Designing a nanobody against tomato ribonuclease LX

The target was intracellular ribonuclease LX (RNALX) from Solanum lycopersicum: SQDFDFFYFVQQWPASYCDTRRSCCYPTTGKPDEDFSIHGLWPNYKDGKWPQNCDRESSLDESEFSDLISTMEKNWPSLACPSSDGLKFWSHEWLKHGTCSALNQHAYFQTALDFKTKSNLLQNLNNAGIKPRNGDYYGVESIKKAIEKGVGHTPFIECNVDSQGNHQLYQVYLCVDSSASKFIDCPIFPHGGKCGSKIEFPSFSTNDDHDEF

The starting nanobody, numbered sequentially along its chain, was: DVQLVESGGGLVQPGGSLRLSCVASGFTFSSYAMGWVRQAPGKGLEWVSDISSGGSTGYADSVKGRFAISRDNAKNTLYLQMNRLKPEDTAVYYCAKEYDYSGWYYPDAFDIAGQGTQVTVSS

Folding the sequences together gives this model.
């Protein structure tokens, strides 16, 4: 429906997805780049509630976005086990969230790809000296400020916990207006996924690239 | 196929209690976080509570201290004990399973698969 207030646009850090006790599997297209990847583009209400599954009959139709598939394999990979292509992940994101977006499938996926490019998260962090590196810790406020400097809007940072119990940068939330045209200040931030004041930003390029995958 | 079957709803007076149950099948229940979401008439979905595979719990501020989530892995069953119910708790309550590709945050963290169970709190 058109009655939602904004989108969360959410990107995840593959190394932080994969270094928990659950682990991960690389997609059939291979190990993802050391870069943020798209999780989703999620309609939300400013009171903290959300719509979902707004058209249960609207199955993913590859022919609607076939020109985007290559780019989505690179920028929207699945890390779930067993290894697969991205179609199940994209189908889930479309059925649950995309059907509520007032966008068609092509526009929905293209819009998320465009916002990943515009957000430029890894470069914005690098410009502030914040680089993926095992064993190094960064201030959460420094991470937020580095992203805000590049994007113009304060992000929400979600952390998870690696297999050794360390808090790490996991997902970055930015907000997008309901017409899907631009980043905006978030009307409300999510809760949960709490970070300490300093967190890891793990490298994805360990020497054990073939451990399970 | 994942199946989640909610039960235990009903009509209660303000201040009353209900215990919701959710029987799960089609996946290894003990390996997943589980949760409850609700939807009041004409409103969006709202996170209520979740419980990790290891038993750690979380609650929305609006229910904290009144609701208690629990799980019985031997019976593949999730529970929500709801005490001191208020008219604003009136909603359809859905059991939700942790989504394989997601983190811990709604709206994407958990998937609904059942029809839900109606809770109506009215004087």
């Amino acid at each position: 429906s058109q009655d939602f207030d904004f989108f969360y646009f959410v990107q995840q850090w593959p190394a932080s997805y994969c270094d928990t006790r659950r682990s991960c599997c690389y997609p059939t297209t291979g190990k993802p780049d050391e870069d943020f990847s798209i999780h989703g583009l999620w309609p939300n209400y400013k009171d903290g509630k959300w719509p979902q599954n707004c058209d249960r009959e609207s199955s993913l139709d590859e022919s609607e976005f076939s020109d985007l598939i290559s780019t989505m394999e690179k920028n929207w990979p699945s890390l779930a086990c067993p290894s697969s292509d991205g179609l199940k992940f994209w189908s889930h994101e479309w059925l649950k969230h995309g059907t509520c977006s007032a966008l068609n499938q092509h526009a929905y996926f293209q819009t998320a790809l465009d916002f990943k490019t515009k957000s430029n998260l890894l470069q914005n962090l690098n410009n502030a000296g914040i680089k993926p590196r095992n064993g190094d810790y960064y201030g959460v406020e420094s991470i937020k400020k580095a992203i805000e400097k590049g994007v113009g809007h304060t992000p929400f940072i979600e952390c998870n916990v690696d297999s050794q119990g360390n808090h790490q940068l996991y997902q970055v939330y930015l907000c997008v207006d309901s017409s899907a045209s631009k980043f905006i200040d978030c009307p409300i931030f999510p809760h949960g996924g709490k970070c300490g004041s300093k967190i890891e930003f793990p490298s994805f390029s360990t020497n054990d690239d073939h451990d399970e995958f | 196929d994942v199946q989640l079957v909610e039960s235990g709803g009903g009509l209660v007076q303000p201040g009353g209690s209900l215990r919701l149950s959710c029987v799960a099948s089609g996946f290894t229940f003990s390996s997943y976080a589980m949760g409850w979401v609700r939807q009041a008439p004409g409103k969006g979905l709202e996170w209520v509570s979740d419980i990790s595979s290891g038993g750690s719990t979380g609650y929305a501020d609006s229910v904290k201290g009144r609701f208690a989530i629990s799980r019985d892995n031997a019976k593949n069953t999730l529970y929500l004990q709801m005490n001191r119910l208020k008219p604003e708790d009136t909603a359809v309550y859905y059991c939700a399973k942790e989504y394989d590709y997601s983190g811990w945050y709604y709206p994407d963290a958990f998937d609904i698969a059942g029809q839900g169970t109606q809770v109506t709190v009215s004087s």

All structures and binding outcomes here were computed, not measured.

The first round changed the binder's Y to F at position 99 and Y to S at position 101. Y99 had hydrogen-bonded to target H92, and Y101 had rested against target S78, A80 and F89. This binder was predicted to engage the target slightly less tightly than the starting design. F99 lay against target F89 and H92, and S101 met target R22. Losing either the hydroxyl at 99 or the ring at 101 could have been responsible.

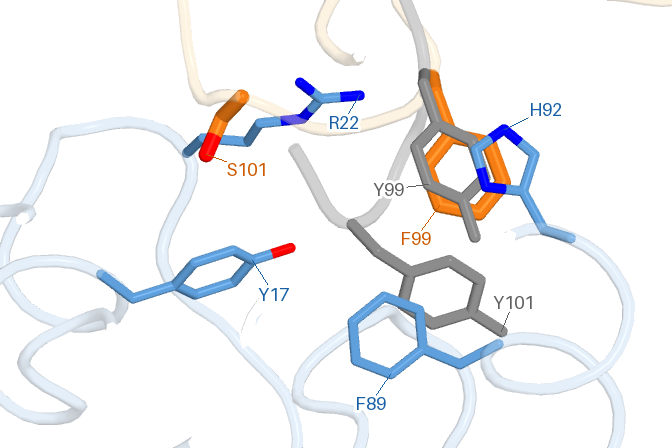
Y to F at position 99 and Y to S at position 101, with old side chains gray, new ones orange, and target Y17, R22, F89 and H92 blue. Throughout, dashed lines are the polar contacts of just the one model drawn; the discussion ignores those that don't recur across predictions.

Round two paired Y to S at position 101 with E to D at position 98, where the glutamate had formed a salt bridge with target R22. Judged against the start, the pair diminished predicted binding. D98 found no steady partner, S101 made a backbone hydrogen bond with target R22, and the pose shifted. Aspartate may have been too short to keep the bridge.

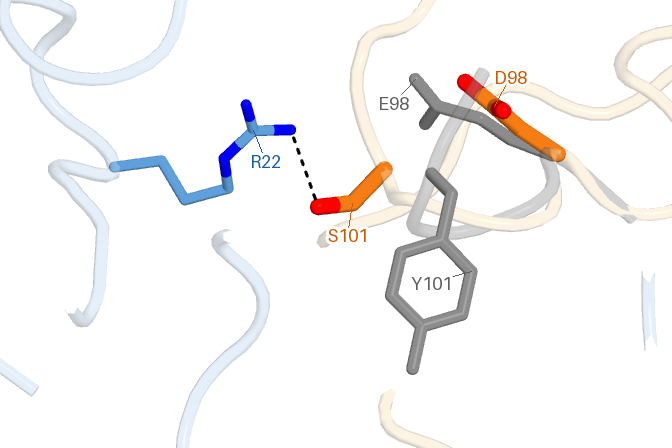
E to D at position 98 and Y to S at position 101, with target R22.

Round three combined Y to S at position 101 with A to G at position 109, where alanine had only grazed target K96. The modelled interface was about as stable as before. G109 still grazed that lysine, while S101 touched target A80 and made a backbone hydrogen bond with target Y17, perhaps offsetting the missing ring.

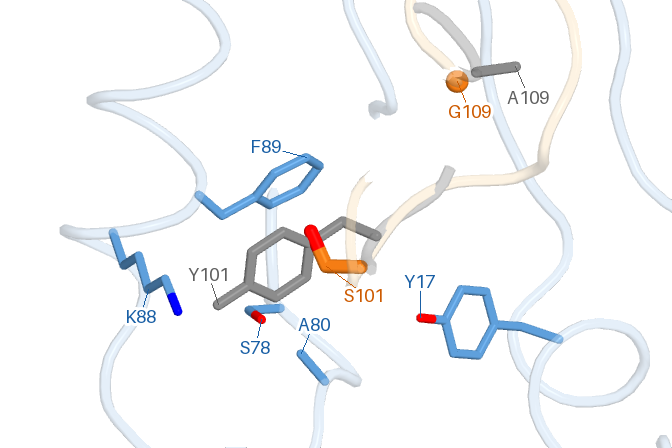
Y to S at position 101 and A to G at position 109, with target Y17, S78, A80 and F89.

Round four joined Y to S at position 101 with Y to F at position 105, whose ring had lain against target Y173 and P190. With these in place, predicted engagement was far worse than at the start. The binder sat differently, with S101 against target R22 and F105 lacking steady contact. The hydroxyl at 105 may have mattered, though it had shown no hydrogen bond to the target.

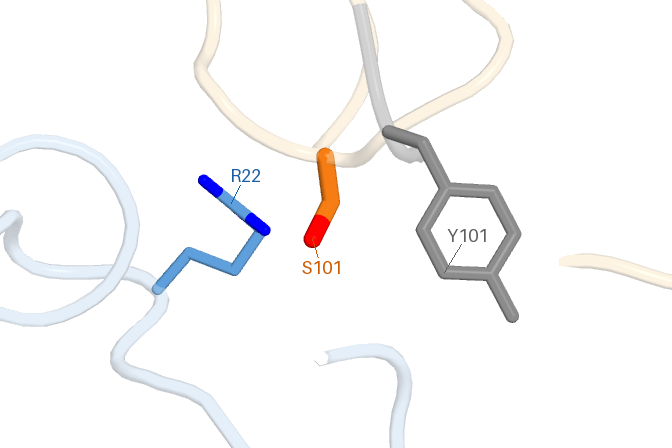
Y to S at position 101, with target R22.

Round five tried Y to S at position 101 with A to S at position 109, beside target K96. The pair was predicted to strengthen binding slightly and gave the best design so far. S101 only brushed target Y17 and R22, and S109 remained marginal, so the contacts did not explain the gain.

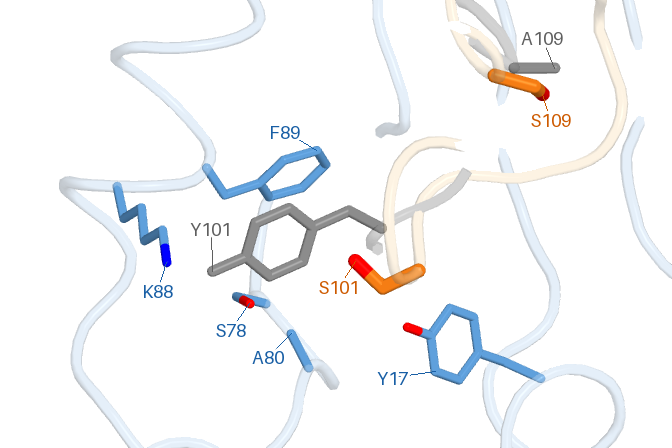
Y to S at position 101 and A to S at position 109, with target Y17, S78, A80 and F89.

From that design, round six changed E to G at position 98 and S to A at position 109. The old residues had lightly touched target R22 and K96, respectively. This binder was expected to hold the target less tightly than the best design so far. Neither new residue kept a steady contact, the pose shifted, and binder Y99 and D111 lost interactions with target H92. Glycine may have loosened the base of the binding loop, besides removing an acid near the arginine.

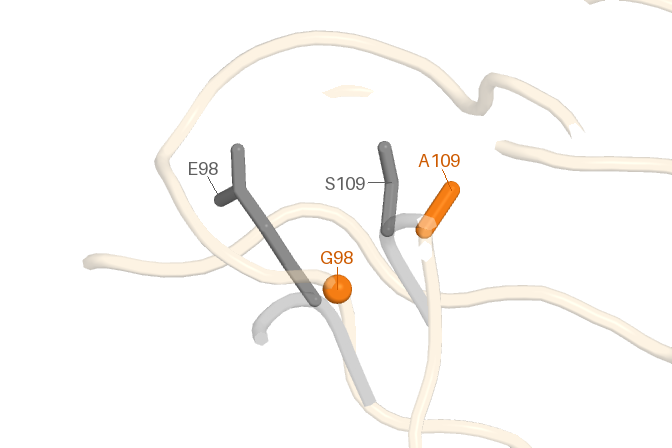
E to G at position 98 and S to A at position 109, with no target residue close enough to draw.

Round seven changed G to A at position 103, which had skimmed target E158 and Y170, and S to A at position 109, beside target K96. Together they conferred slightly improved predicted binding, and both were carried forward. A103 added only a faint touch on target Q171, so any benefit may have come from a less flexible loop.

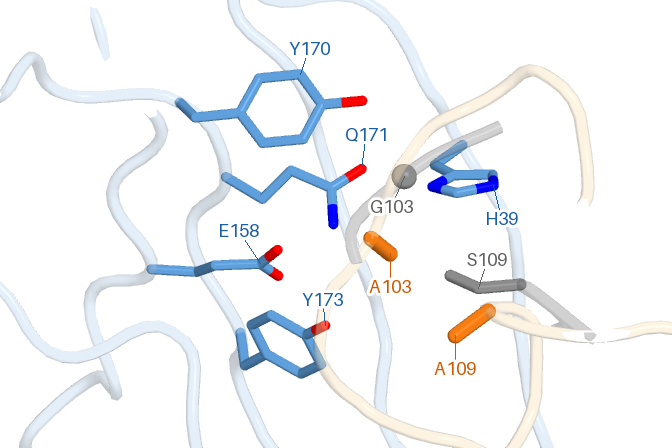
G to A at position 103 and S to A at position 109, with target E158, Y170 and Q171.

Round eight changed A to G at position 103 and W to Y at position 104. A103 had made only those light contacts, while W104 had covered target G192 and G193 and made a backbone hydrogen bond with target E158. The computed interface was about as stable as that of the best design so far, which was retained. Both new residues merely brushed target E158, but binder Y99 and S102 gained hydrogen bonds to target H92 and Y170, respectively, possibly compensating.

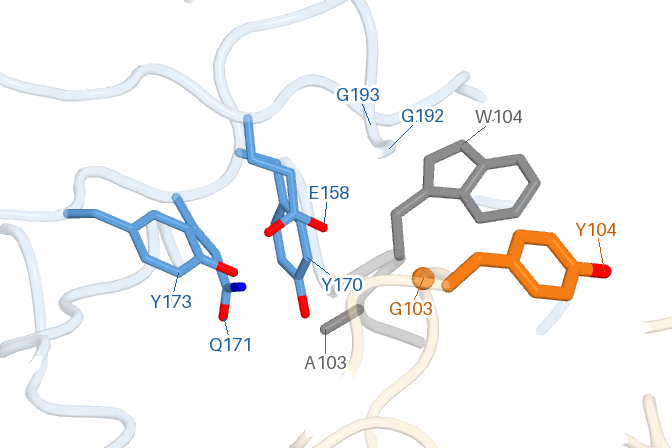
A to G at position 103 and W to Y at position 104, with target E158, Y170, G192 and G193.

Round nine paired A to G at position 103 with A to D at position 33, which had no steady target contact. In the model, the target was engaged slightly worse than by the best design so far. D33 also found no partner, and G103 touched only lightly. Binder D100 gained a salt bridge with target R22 while binder Y105 left target P190, a mixed picture with no clear cause for the decline.

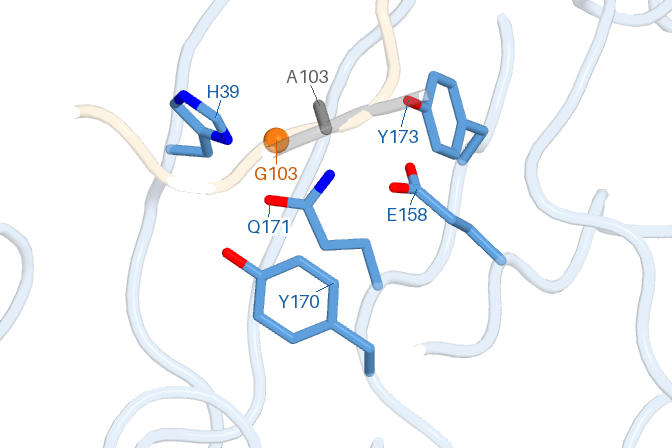
A to G at position 103, with target H39, E158, Y170 and Q171.

Round ten combined A to G at position 103 with I to V at position 112, which had just reached target Q52. This was predicted to weaken binding greatly. Both new residues made only slight contact, but binder W104 lost its hold on target E158 and G192, and binder Y105 left target Y8. The effect was probably indirect, through the shape of the loop.

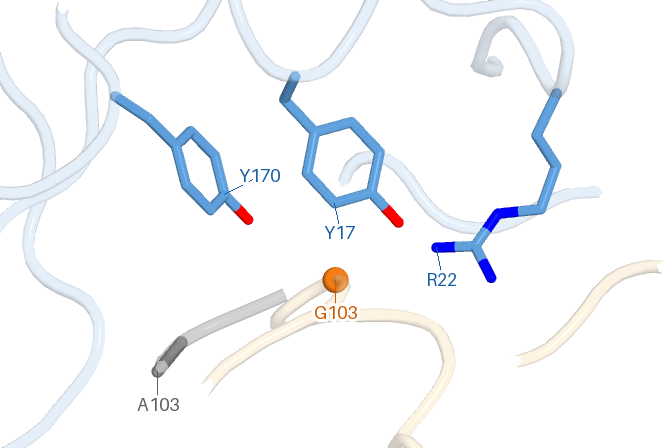
A to G at position 103, with target Y17, R22 and Y170.

Round eleven changed S to P at position 102 and A to G at position 103, both previously in glancing contact with target E158 and Y170. This binder was predicted to engage far less tightly than the best design so far. It could not be placed reliably on the target, so there were no contacts to interpret. Proline may have forced an unsuitable backbone turn.

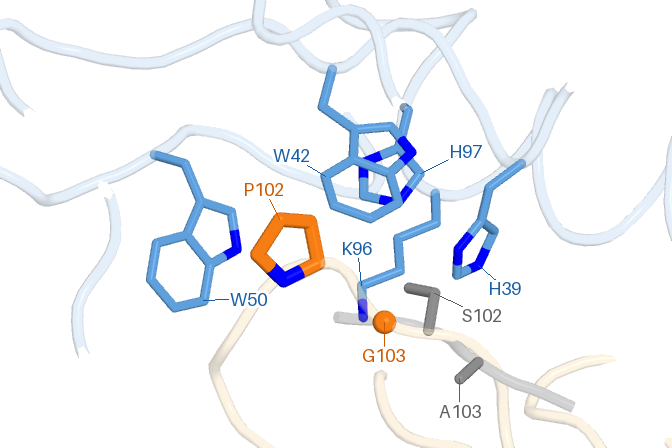
S to P at position 102 and A to G at position 103, with target H39, W42, W50, K96 and H97.

Round twelve changed D to Y at position 100, S to D at position 101, A to S at position 103 and W to G at position 104. D100 and W104 had made backbone hydrogen bonds with target Y17 and E158, respectively, while the other two touched little. The set conferred slightly better predicted binding and became the best design so far. Y100 lay against target Y17 and H39 and hydrogen-bonded to target Q12. D101 sat near target R22, S103 met target N160, and G104 kept the backbone bond. The new aromatic contacts may have outweighed the lost tryptophan, though no change was isolated.

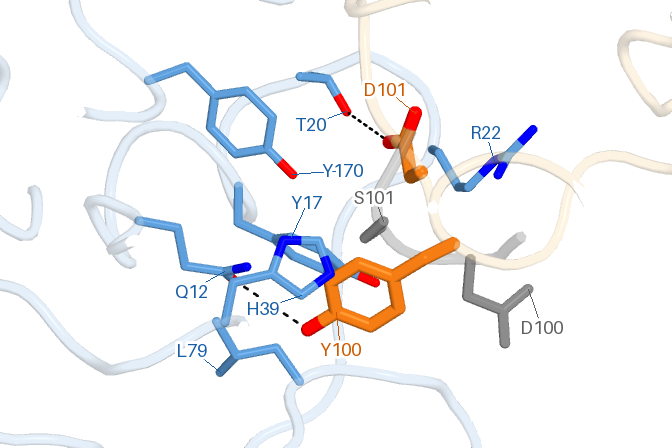
D to Y at position 100 and S to D at position 101, with target Q12, Y17, R22 and H39.

Round thirteen changed S to E at position 31, Y to W at position 105 and Y to S at position 106. S31 had grazed target R22, Y105 had grazed target H191, and Y106 had no steady partner. The modelled interface was plausibly more stable, and all three were kept. W105 settled against target W50, while E31 and S106 touched the target only lightly. Binder Y100 reached target F89 and binder D108 gained a salt bridge with target K96, although binder G104 lost its backbone bond. A smaller neighbour may have made room for the broad indole ring.

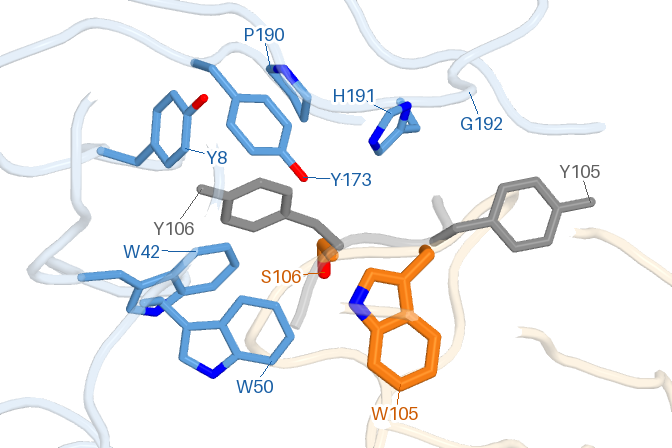
Y to W at position 105 and Y to S at position 106, with target W42, W50, Y173 and H191.

Round fourteen changed only Y to F at position 100, where tyrosine had hydrogen-bonded to target Q12 and nestled among target Y17, H39 and F89. Predicted engagement was about as good as with the best design so far, which stayed. F100 lost that bond and lay against target Y17, H39 and Y170, while binder Y99 gained a hydrogen bond to target H92. The hydroxyl at 100 appeared dispensable.

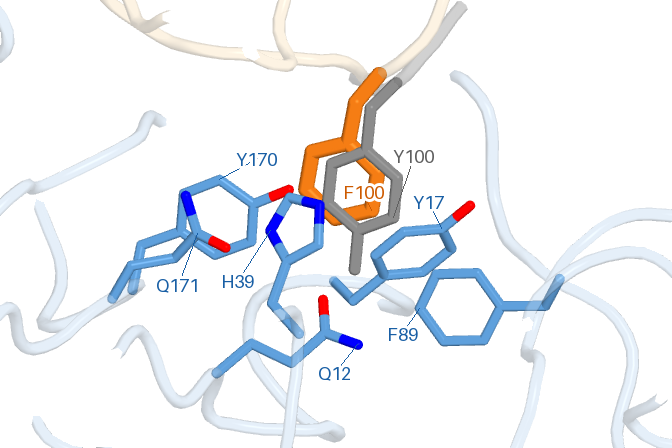
Y to F at position 100, with target Q12, Y17, H39, F89 and Y170.

Round fifteen changed Y to M at position 100, in that same pocket, and D to I at position 101, where aspartate had formed a salt bridge with target R22. The pair was predicted to leave binding about unchanged and was not kept. M100 contacted target Y17, H39 and F89, while I101 leaned on target R22 and preserved a backbone hydrogen bond with target Y170. Nonpolar contact apparently could stand in for the ring and the charge.

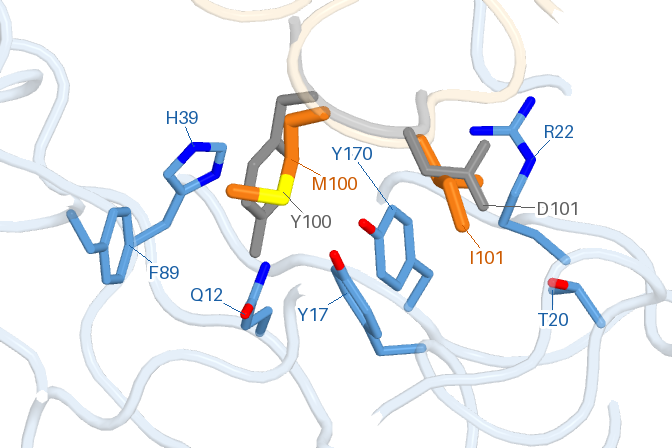
Y to M at position 100 and D to I at position 101, with target Y17, R22, H39, F89 and Y170.

The best design overall came from round thirteen and carried E31, Y100, D101, S103, G104, W105 and S106. It had a confidently modelled interface and was predicted to bind far better than the start: DVQLVESGGGLVQPGGSLRLSCVASGFTFSEYAMGWVRQAPGKGLEWVSDISSGGSTGYADSVKGRFAISRDNAKNTLYLQMNRLKPEDTAVYYCAKEYYDSSGWSPDAFDIAGQGTQVTVSS

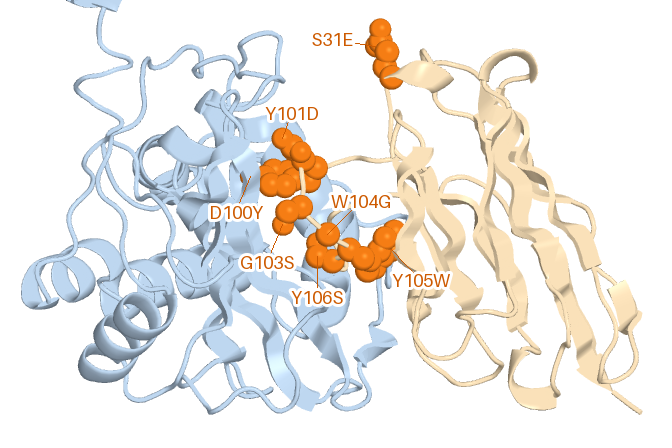
The final complex, with the target pale blue, the binder pale orange and side chains that differ from the start as orange spheres.

The predictions favored a binder that gripped mainly through its long loop. They favored a bulky, largely nonpolar residue at position 100 (Y, F or M) against target Y17 and H39, and tryptophan at 105 against target W50, accompanied by a small residue at 106. Serines at 102 and 103 supplied hydrogen bonds to target E158, while position 101 accepted D or I beside target R22. Among unchanged binder residues, whose importance went untested, V37 and L45 lay against target W50, D108 bonded to target H39, H97 and K96, and D111 to target H92 and K96.

The predictions disfavored variants that shortened or removed binder E98 near target R22, and strongly disfavored those with proline at 102, phenylalanine at 105 or valine at 112, though each of these came with a second change.